The starting design is a 68-residue minibinder that lays its first and fourth helices against an Rrf2 family transcriptional regulator from unclassified Acidobacteriota.

Target sequence: MKISARDEYACSAVLELALNYDTESPVRVQDIAQRQRIPMKFLFQIMQILKRVDIVRSRRGTEGGYTLTRPPSQITVGDVIRSISGPFVQLSCLDSGNLADDCGKQNPCQFKPIWAEVDRAIGNVLNSVTFEELVRRERTSQRQLMYHI

Starting binder: SSMEDKIREFVKTLGNILGIEDEEEIQRFWDMFVKEGLLQLFINEGFSEENDEFYIIFVEAYNEFMAQ

Predicted complex (target, then binder):
């Protein structure tokens, strides 16, 4: 598994929307880019994907922008990364529609159970972290910085 | 030209991403983009999807279109 720059930018974009979720105001695409330091070319690509999978919604007009389609408590880091990059372990023998034995072996593959365990272990980490928790951590860090001024 | 075709696809795709989903409306946005000289600007400045300046100009054009 490789976490790409696009994966990181996508998580940062969703975090920005999560930080503004309870204001119920859309966040403009240029403000997401500026606040999270995301190159605009990647941000447009990311938002297109996230809109297509119904993680974000756009609102038109000069007062428009993006919002999350559901509360940050219902969106995990794993949800975002899968949307951008697909399965965590990308092997054809792990695809659900595959009949197994694509590698031509006569016996059950001894490696397939291992790769499935790796995929599950990665998923256990990434699917347990919600954007609600990330918002909470971000806000805690901001309060700590205020006490050290 | 091939460059014009690339710029048109860029503008229509990004407009669609920002919420212009009606085909006649996206065509009117493109027509405004051309009328304001932005197609020629993109050509003259060497349009590239790797250069954030073109995205910034696009967003300004989109905001102008939506304000009408």
């Amino acid at each position: 598994m490789k976490i790409s720059a696009r994966d990181e930018y996508a998580c940062s974009a969703v975090l920005e929307l999560a930080l503004n979720y309870d204001t119920e105001s859309p966040v403009r695409v240029q403000d997401i880019a500026q606040r999270q330091r995301i190159p605009m070319k990647f941000l447009f690509q990311i938002m297109q994907i996230l809109k297509r999978v119904d993680i974000v919604r756009s609102r038109r007009g000069t007062e428009g922008g993006y919002t999350l389609t559901r509360p940050p408590s219902q969106i995990t880091v794993g949800d975002v990364i899968r949307s951008i990059s697909g399965p965590f372990v990308q092997l054809s023998c792990l695809d659900s529609g595959n009949l197994a034995d694509d590698c031509g072996k006569q016996n059950p593959c001894q490696f397939k159970p291992i790769w499935a365990e790796v995929d599950r272990a990665i998923g256990n980490v990434l699917n347990s972290v919600t954007f609600e928790e990330l918002v909470r951590r971000e806000r805690t860090s901001q309060r700590q910085l205020m006490y050290h001024i | 030209s091939s460059m014009e075709d690339k710029i048109r696809e860029f503008v229509k795709t990004l407009g669609n991403i920002l919420g212009i989903e009606d085909e006649e409306e996206i065509q009117r946005f493109w027509d405004m983009f051309v009328k304001e000289g932005l197609l020629q600007l993109f050509i003259n400045e060497g349009f590239s999807e790797e250069n954030d300046e073109f995205y910034i100009i696009f967003v300004e054009a989109y905001n102008e279109f939506m304000a009408q």

Binder Leu14, Leu18, Tyr55, Phe58 and Val59 gather around target Phe44. At the rim, binder Glu21, Glu25 and Glu50 form salt bridges with target Lys51, Arg60 and Lys41, respectively. All structures and binding effects here, however plausible, are computed rather than measured. Each candidate is built on the working design, the best so far, and compared with it.

The first candidate is F58S+A67S. On helix 4, Phe58 rests against target Phe44 and Ala67 grazes target Thr62. Predicted affinity declines, and the model cannot place the binder reliably. Trading an aromatic ring for a small polar group probably leaves Phe44 less well covered.

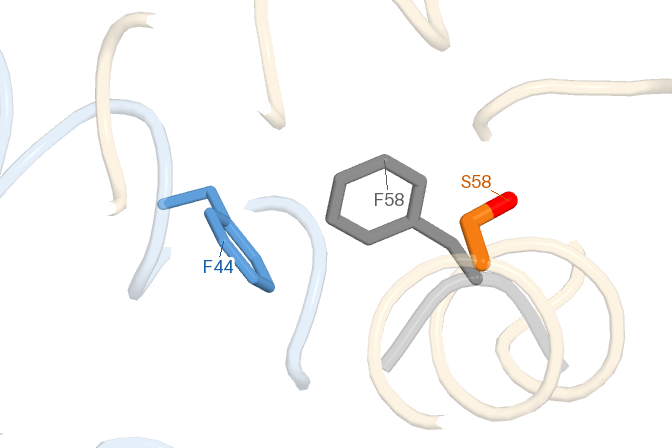
F58S near target Phe44, laid onto the earlier pose, with the old side chain gray, the new one orange and target residues blue. Throughout, dashed lines are the polar contacts of just the one model drawn; the description keeps to bonds found in a majority of the models.

E50R+D52N changes loop residue Glu50, paired with target Lys41, and helix 4's Asp52, which lies against target Pro39 and Met40 and hydrogen-bonds to the Met40 backbone. The binder is predicted to bind much like the working design, which stays. Asn52 keeps the old contacts, and both new residues make backbone hydrogen bonds with Lys41, perhaps offsetting the lost salt bridge.

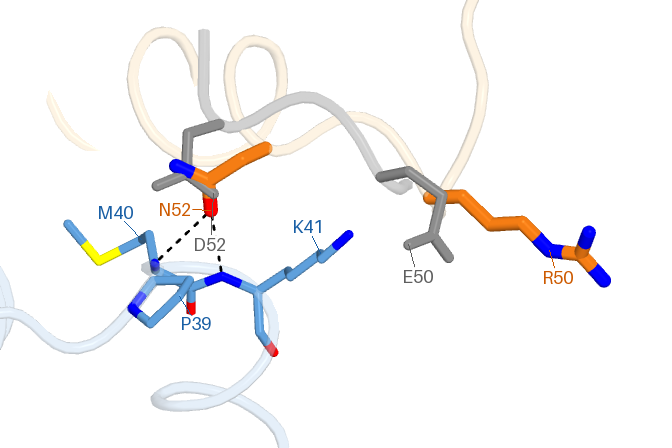
E50R+D52N with target Pro39, Met40 and Lys41.

E49R+N63G alters two light contacts, loop Glu49 with target Lys41 and helix 4's Asn63 with target Gln30 and Thr62. From what the model says, binding likely falls sharply, with no dependable pose. Arginine may repel Lys41, and glycine may loosen the helix.

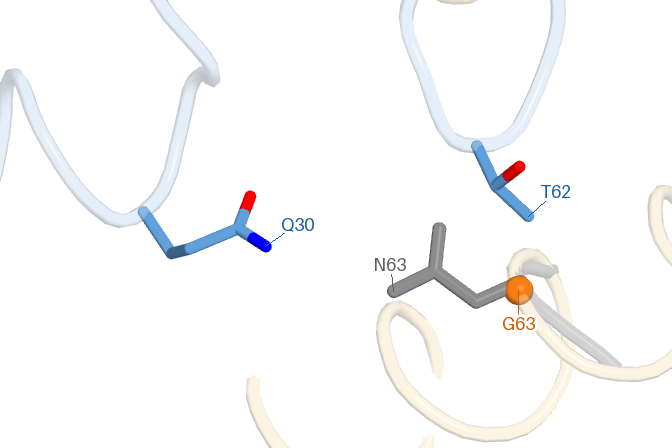
N63G near target Gln30 and Thr62, laid onto the earlier pose.

In L18M+D52E, helix 1's Leu18 starts against target Val29, Phe44 and Tyr66, and Asp52 against target Pro39 and Met40. Predicted affinity improves, and this becomes the working design. Met18 keeps Val29 and Phe44 but leaves Tyr66, while Glu52 retains the aspartate's contacts. Flexible methionine or longer glutamate may fit more comfortably, but the contacts do not explain the gain.

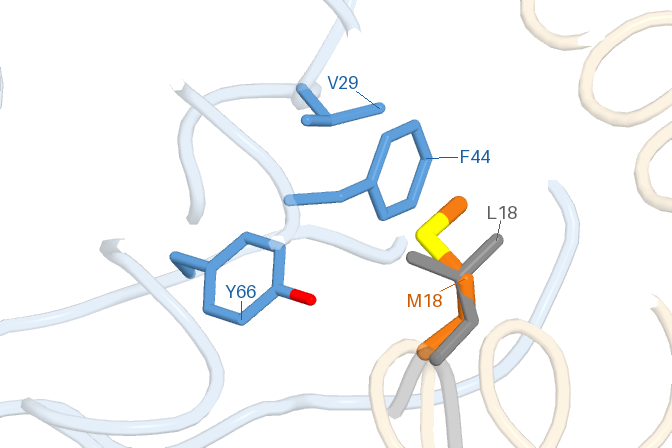
L18M with target Val29, Phe44 and Tyr66.

K6A+F65Y replaces Lys6 on helix 1 and Phe65 on helix 4, neither in steady contact with the target. The modelled binder performs about like the working design, which is retained. The new residues also stay clear of the interface, probably explaining the indifference.

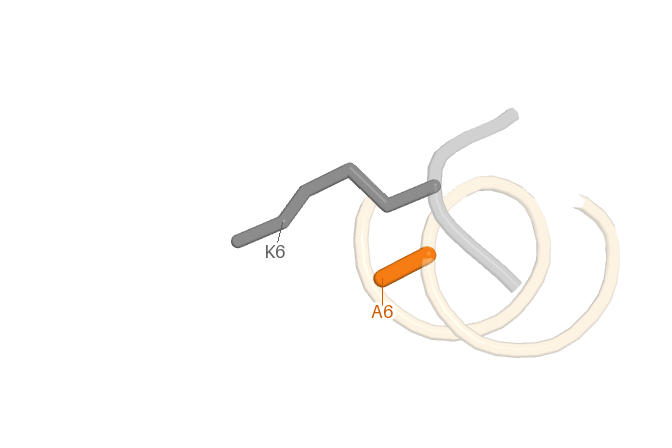
K6A, with no target residue close enough to draw.

E50S+V59A changes Glu50, the partner of target Lys41, and Val59, which touches target Phe44. The model suggests weaker binding and leaves the pose uncertain. Since the salt bridge was given up earlier without net cost, lost nonpolar bulk at position 59 is a reasonable suspect.

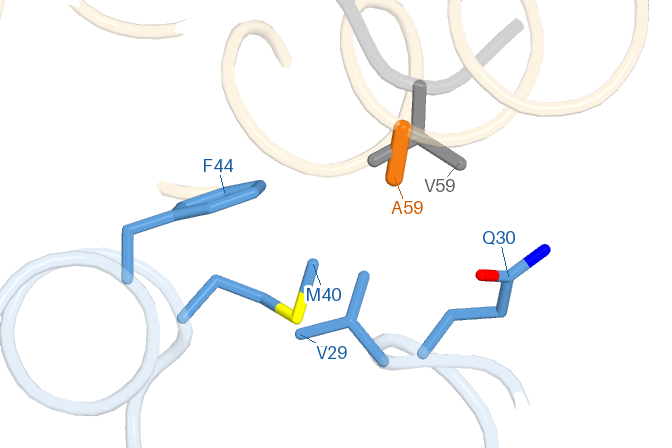
V59A with target Val29, Gln30, Met40 and Phe44.

L14F+M18L changes helix 1 neighbors that both touch target Phe44, with Met18 also reaching target Val29. Predicted affinity drops, and no trustworthy pose emerges. Phenylalanine may crowd the patch, and restoring leucine may undo some of the earlier gain.

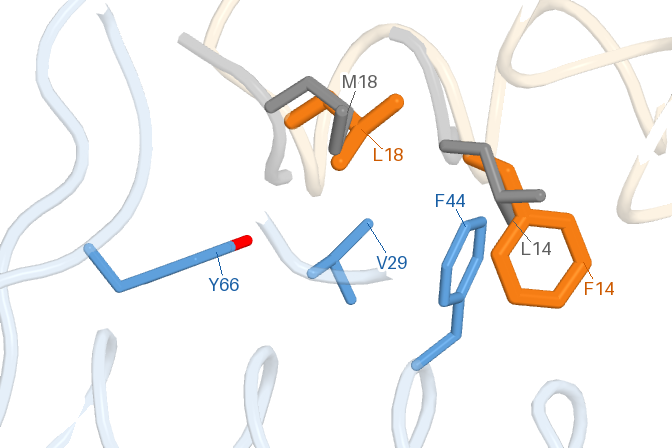
L14F+M18L with target Val29, Phe44 and Tyr66.

M18Y+E25Q again replaces Met18 beside target Val29 and Phe44, along with helix 2's Glu25, paired with target Arg60. This binder is expected to bind far worse, and its placement is unresolved. A rigid tyrosine may not fit where leucine and methionine do, and glutamine offers Arg60 no charge.

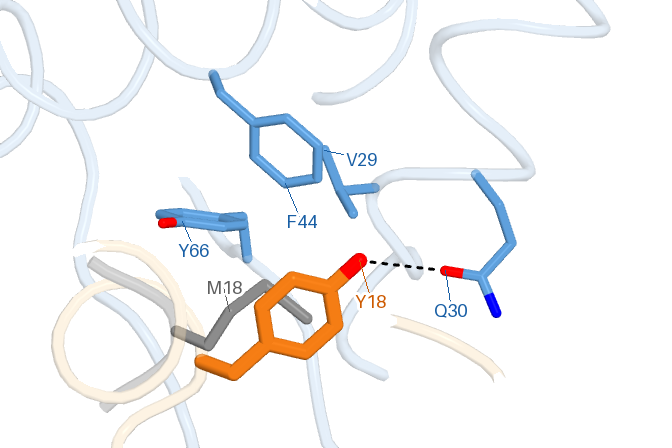
M18Y with target Val29, Gln30, Phe44 and Tyr66.

N16Y+E25N involves helix 1's Asn16, which brushes target Lys51, and the same Glu25 bridge. By the model's account, binding likely diminishes. Tyr16 makes a backbone hydrogen bond with Lys51, but Asn25 only skims target Arg60. Binder Asp22 takes over the salt bridge while binder Met66 loses touch with Arg60, so the replacement pairing may be an incomplete repair.

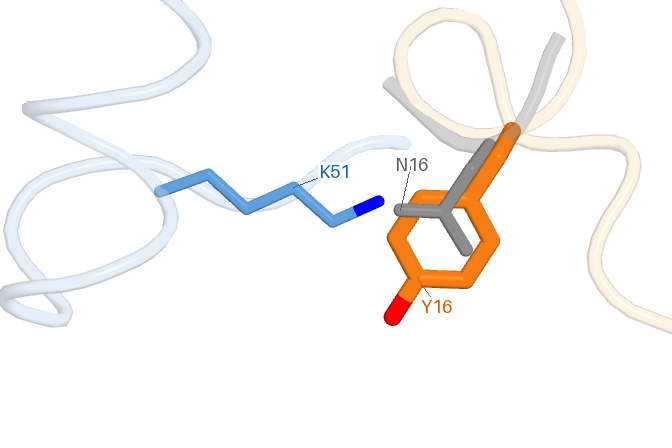
N16Y with target Lys51.

I17M+E25Q pairs another change to Glu25 with one at helix 1's Ile17, which touches target Phe44 and Gln48 and makes a backbone hydrogen bond with target Tyr66. Computed affinity declines, without a reliable pose. Every candidate that neutralizes Glu25 has lost ground, suggesting its charge matters, though each carries a second substitution.

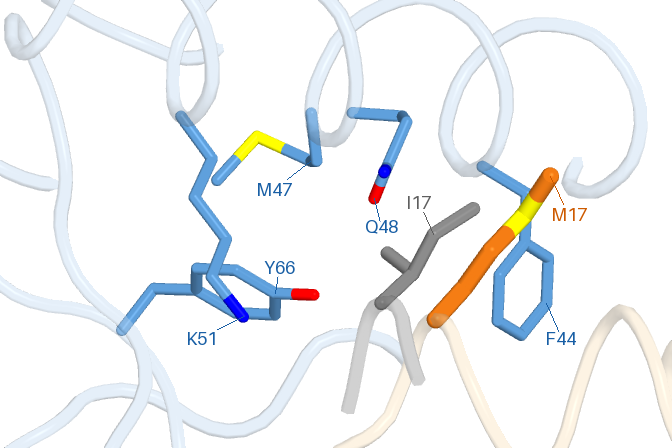
I17M with target Phe44, Met47, Gln48, Lys51 and Tyr66.

E52F+M66E changes both ends of helix 4, where Glu52 hydrogen-bonds to the backbone of target Met40 and Met66 lies against target Arg60 and Gly61. The binder is predicted to bind far worse, and the model settles on no clear pose. Phenylalanine cannot accept a side-chain hydrogen bond as aspartate, asparagine and glutamate can, which may be the cost.

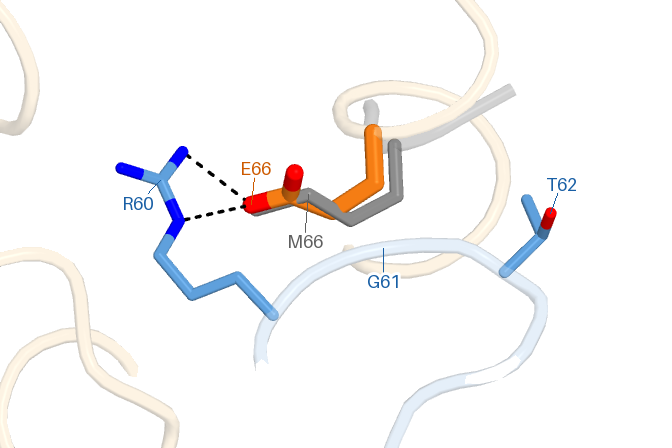
M66E with target Arg60, Gly61 and Thr62.

In E49V+Y55F, Glu49 just reaches target Lys41, while helix 4's Tyr55 sits against target Met40, Lys41 and Phe44. The model points to weaker binding. Both new residues keep the same neighbors, so the contacts offer no explanation; the missing hydroxyl or negative charge could matter.

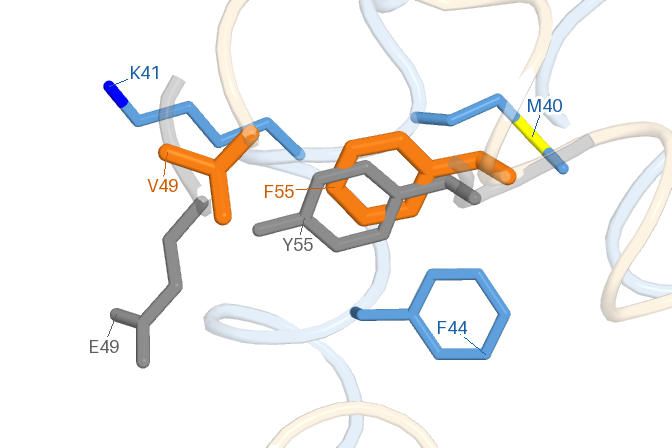
E49V+Y55F with target Met40, Lys41 and Phe44.

I56V+M66E combines helix 4's Ile56, which has no steady target contact, with Met66, beside target Arg60 and Gly61. Predicted affinity improves greatly, making this the working design. Glu66 keeps those neighbors, adding a salt bridge to Arg60 and a hydrogen bond to the Gly61 backbone. Val56 grazes target Met40, binder Ile20 reaches Arg60, and binder Val59 gains target Gln30 and Met40. The new polar bonds are a plausible cause, though Val56 may contribute, and the earlier loss with M66E now points toward E52F.

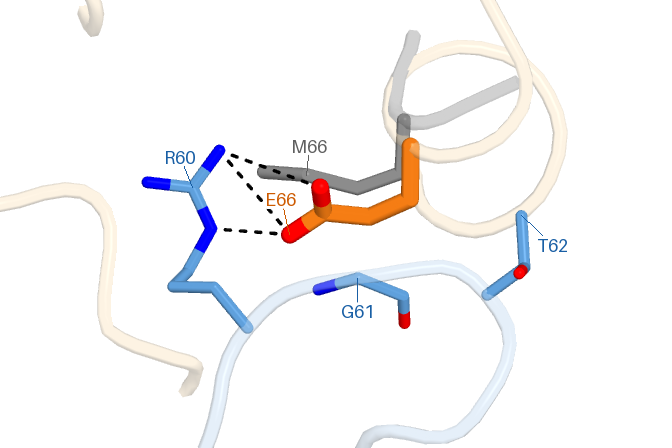
M66E with target Arg60, Gly61 and Thr62.

N44E+V59A changes binder Asn44, on helix 3 and without steady target contact, and Val59, now against target Gln30, Met40 and Phe44. The binder is expected to bind worse. Ala59 stays against Gln30, with a backbone hydrogen bond, but loses Met40 and Phe44, and binder Asn16 loses its bond to target Lys51. Both V59A candidates decline, consistent with alanine being too small here.

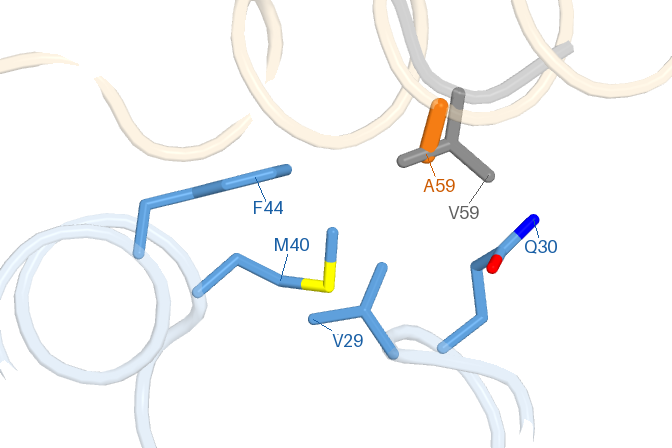
V59A with target Val29, Gln30, Met40 and Phe44.

L14F+Y55H changes Leu14 and Tyr55, both touching target Phe44, with Tyr55 also against target Met40 and Lys41. According to the model, binding likely weakens greatly, and the pose is indeterminate. Phe14 may again crowd the patch, while the smaller, more polar histidine may cover it poorly.

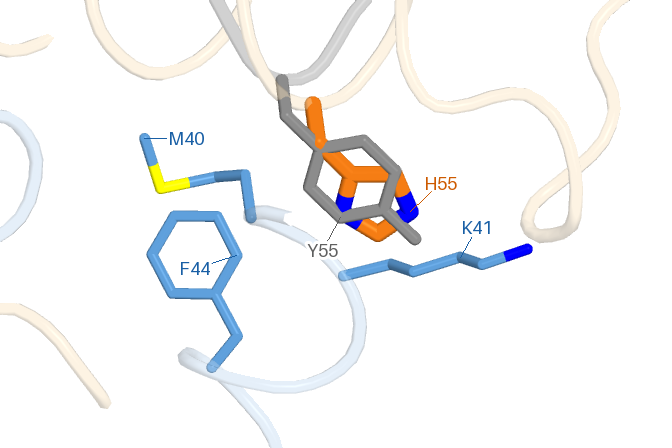
Y55H with target Met40, Lys41 and Phe44.

E52D+E66M restores the original residues where Glu52 meets target Pro39 and Met40 and Glu66 bonds to target Arg60 and Gly61. Predicted affinity falls steeply. Asp52 keeps the same contacts, but Met66 lacks the salt bridge and hydrogen bond, and binder Asn16, Ile20 and Val59 lose target Lys51, Arg60 and Gln30, respectively. With Val56 still present, this supports a role for Glu66, though position 52 may share in it.

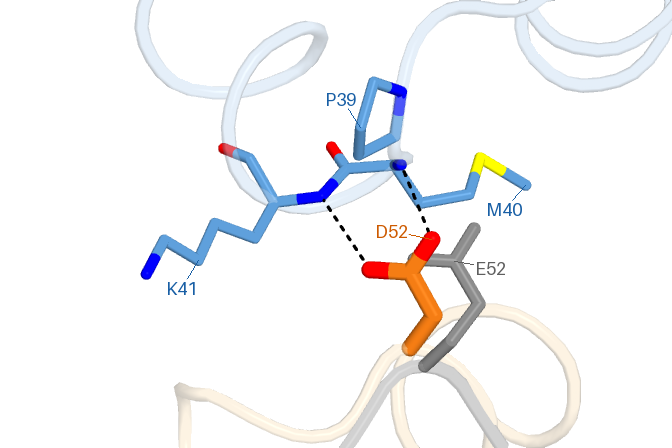
E52D with target Pro39, Met40 and Lys41.

The best design overall carries L18M+D52E+I56V+M66E. It is predicted to bind far better than the start, with a confidently modelled interface.

Final binder: SSMEDKIREFVKTLGNIMGIEDEEEIQRFWDMFVKEGLLQLFINEGFSEENEEFYVIFVEAYNEFEAQ

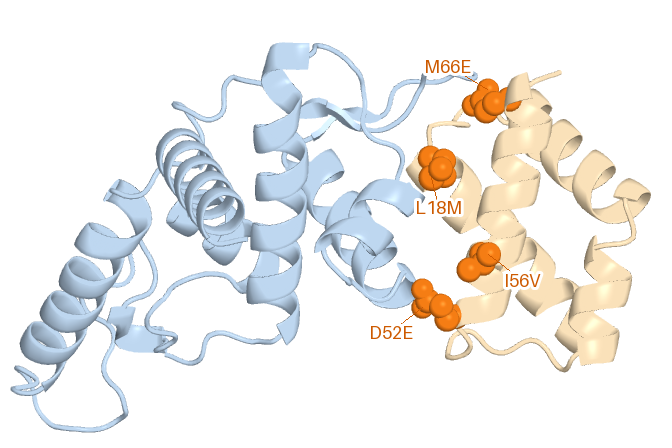
The final complex, with the target pale blue, the binder pale orange and side chains that differ from the start as orange spheres.

The predictions favor a close-fitting hydrophobic center around target Phe44, built from binder Leu14, Ile17, Met18, Tyr55, Phe58 and Val59. At the rim they favor acidic residues, especially binder Glu25 and Glu66 at target Arg60, with binder Glu21 facing target Lys51. Binder position 52 appears to need a hydrogen-bond acceptor for the backbone of target Met40, while the salt bridge from binder Glu50 seems negotiable. Because the substitutions come in pairs, these preferences are inferences. The predictions argue against aromatic rings at binder positions 14, 18 and 52, small residues at 58 and 59, glycine at 63, replacing Tyr55, and removing the negative charge at 25, 49 or 66.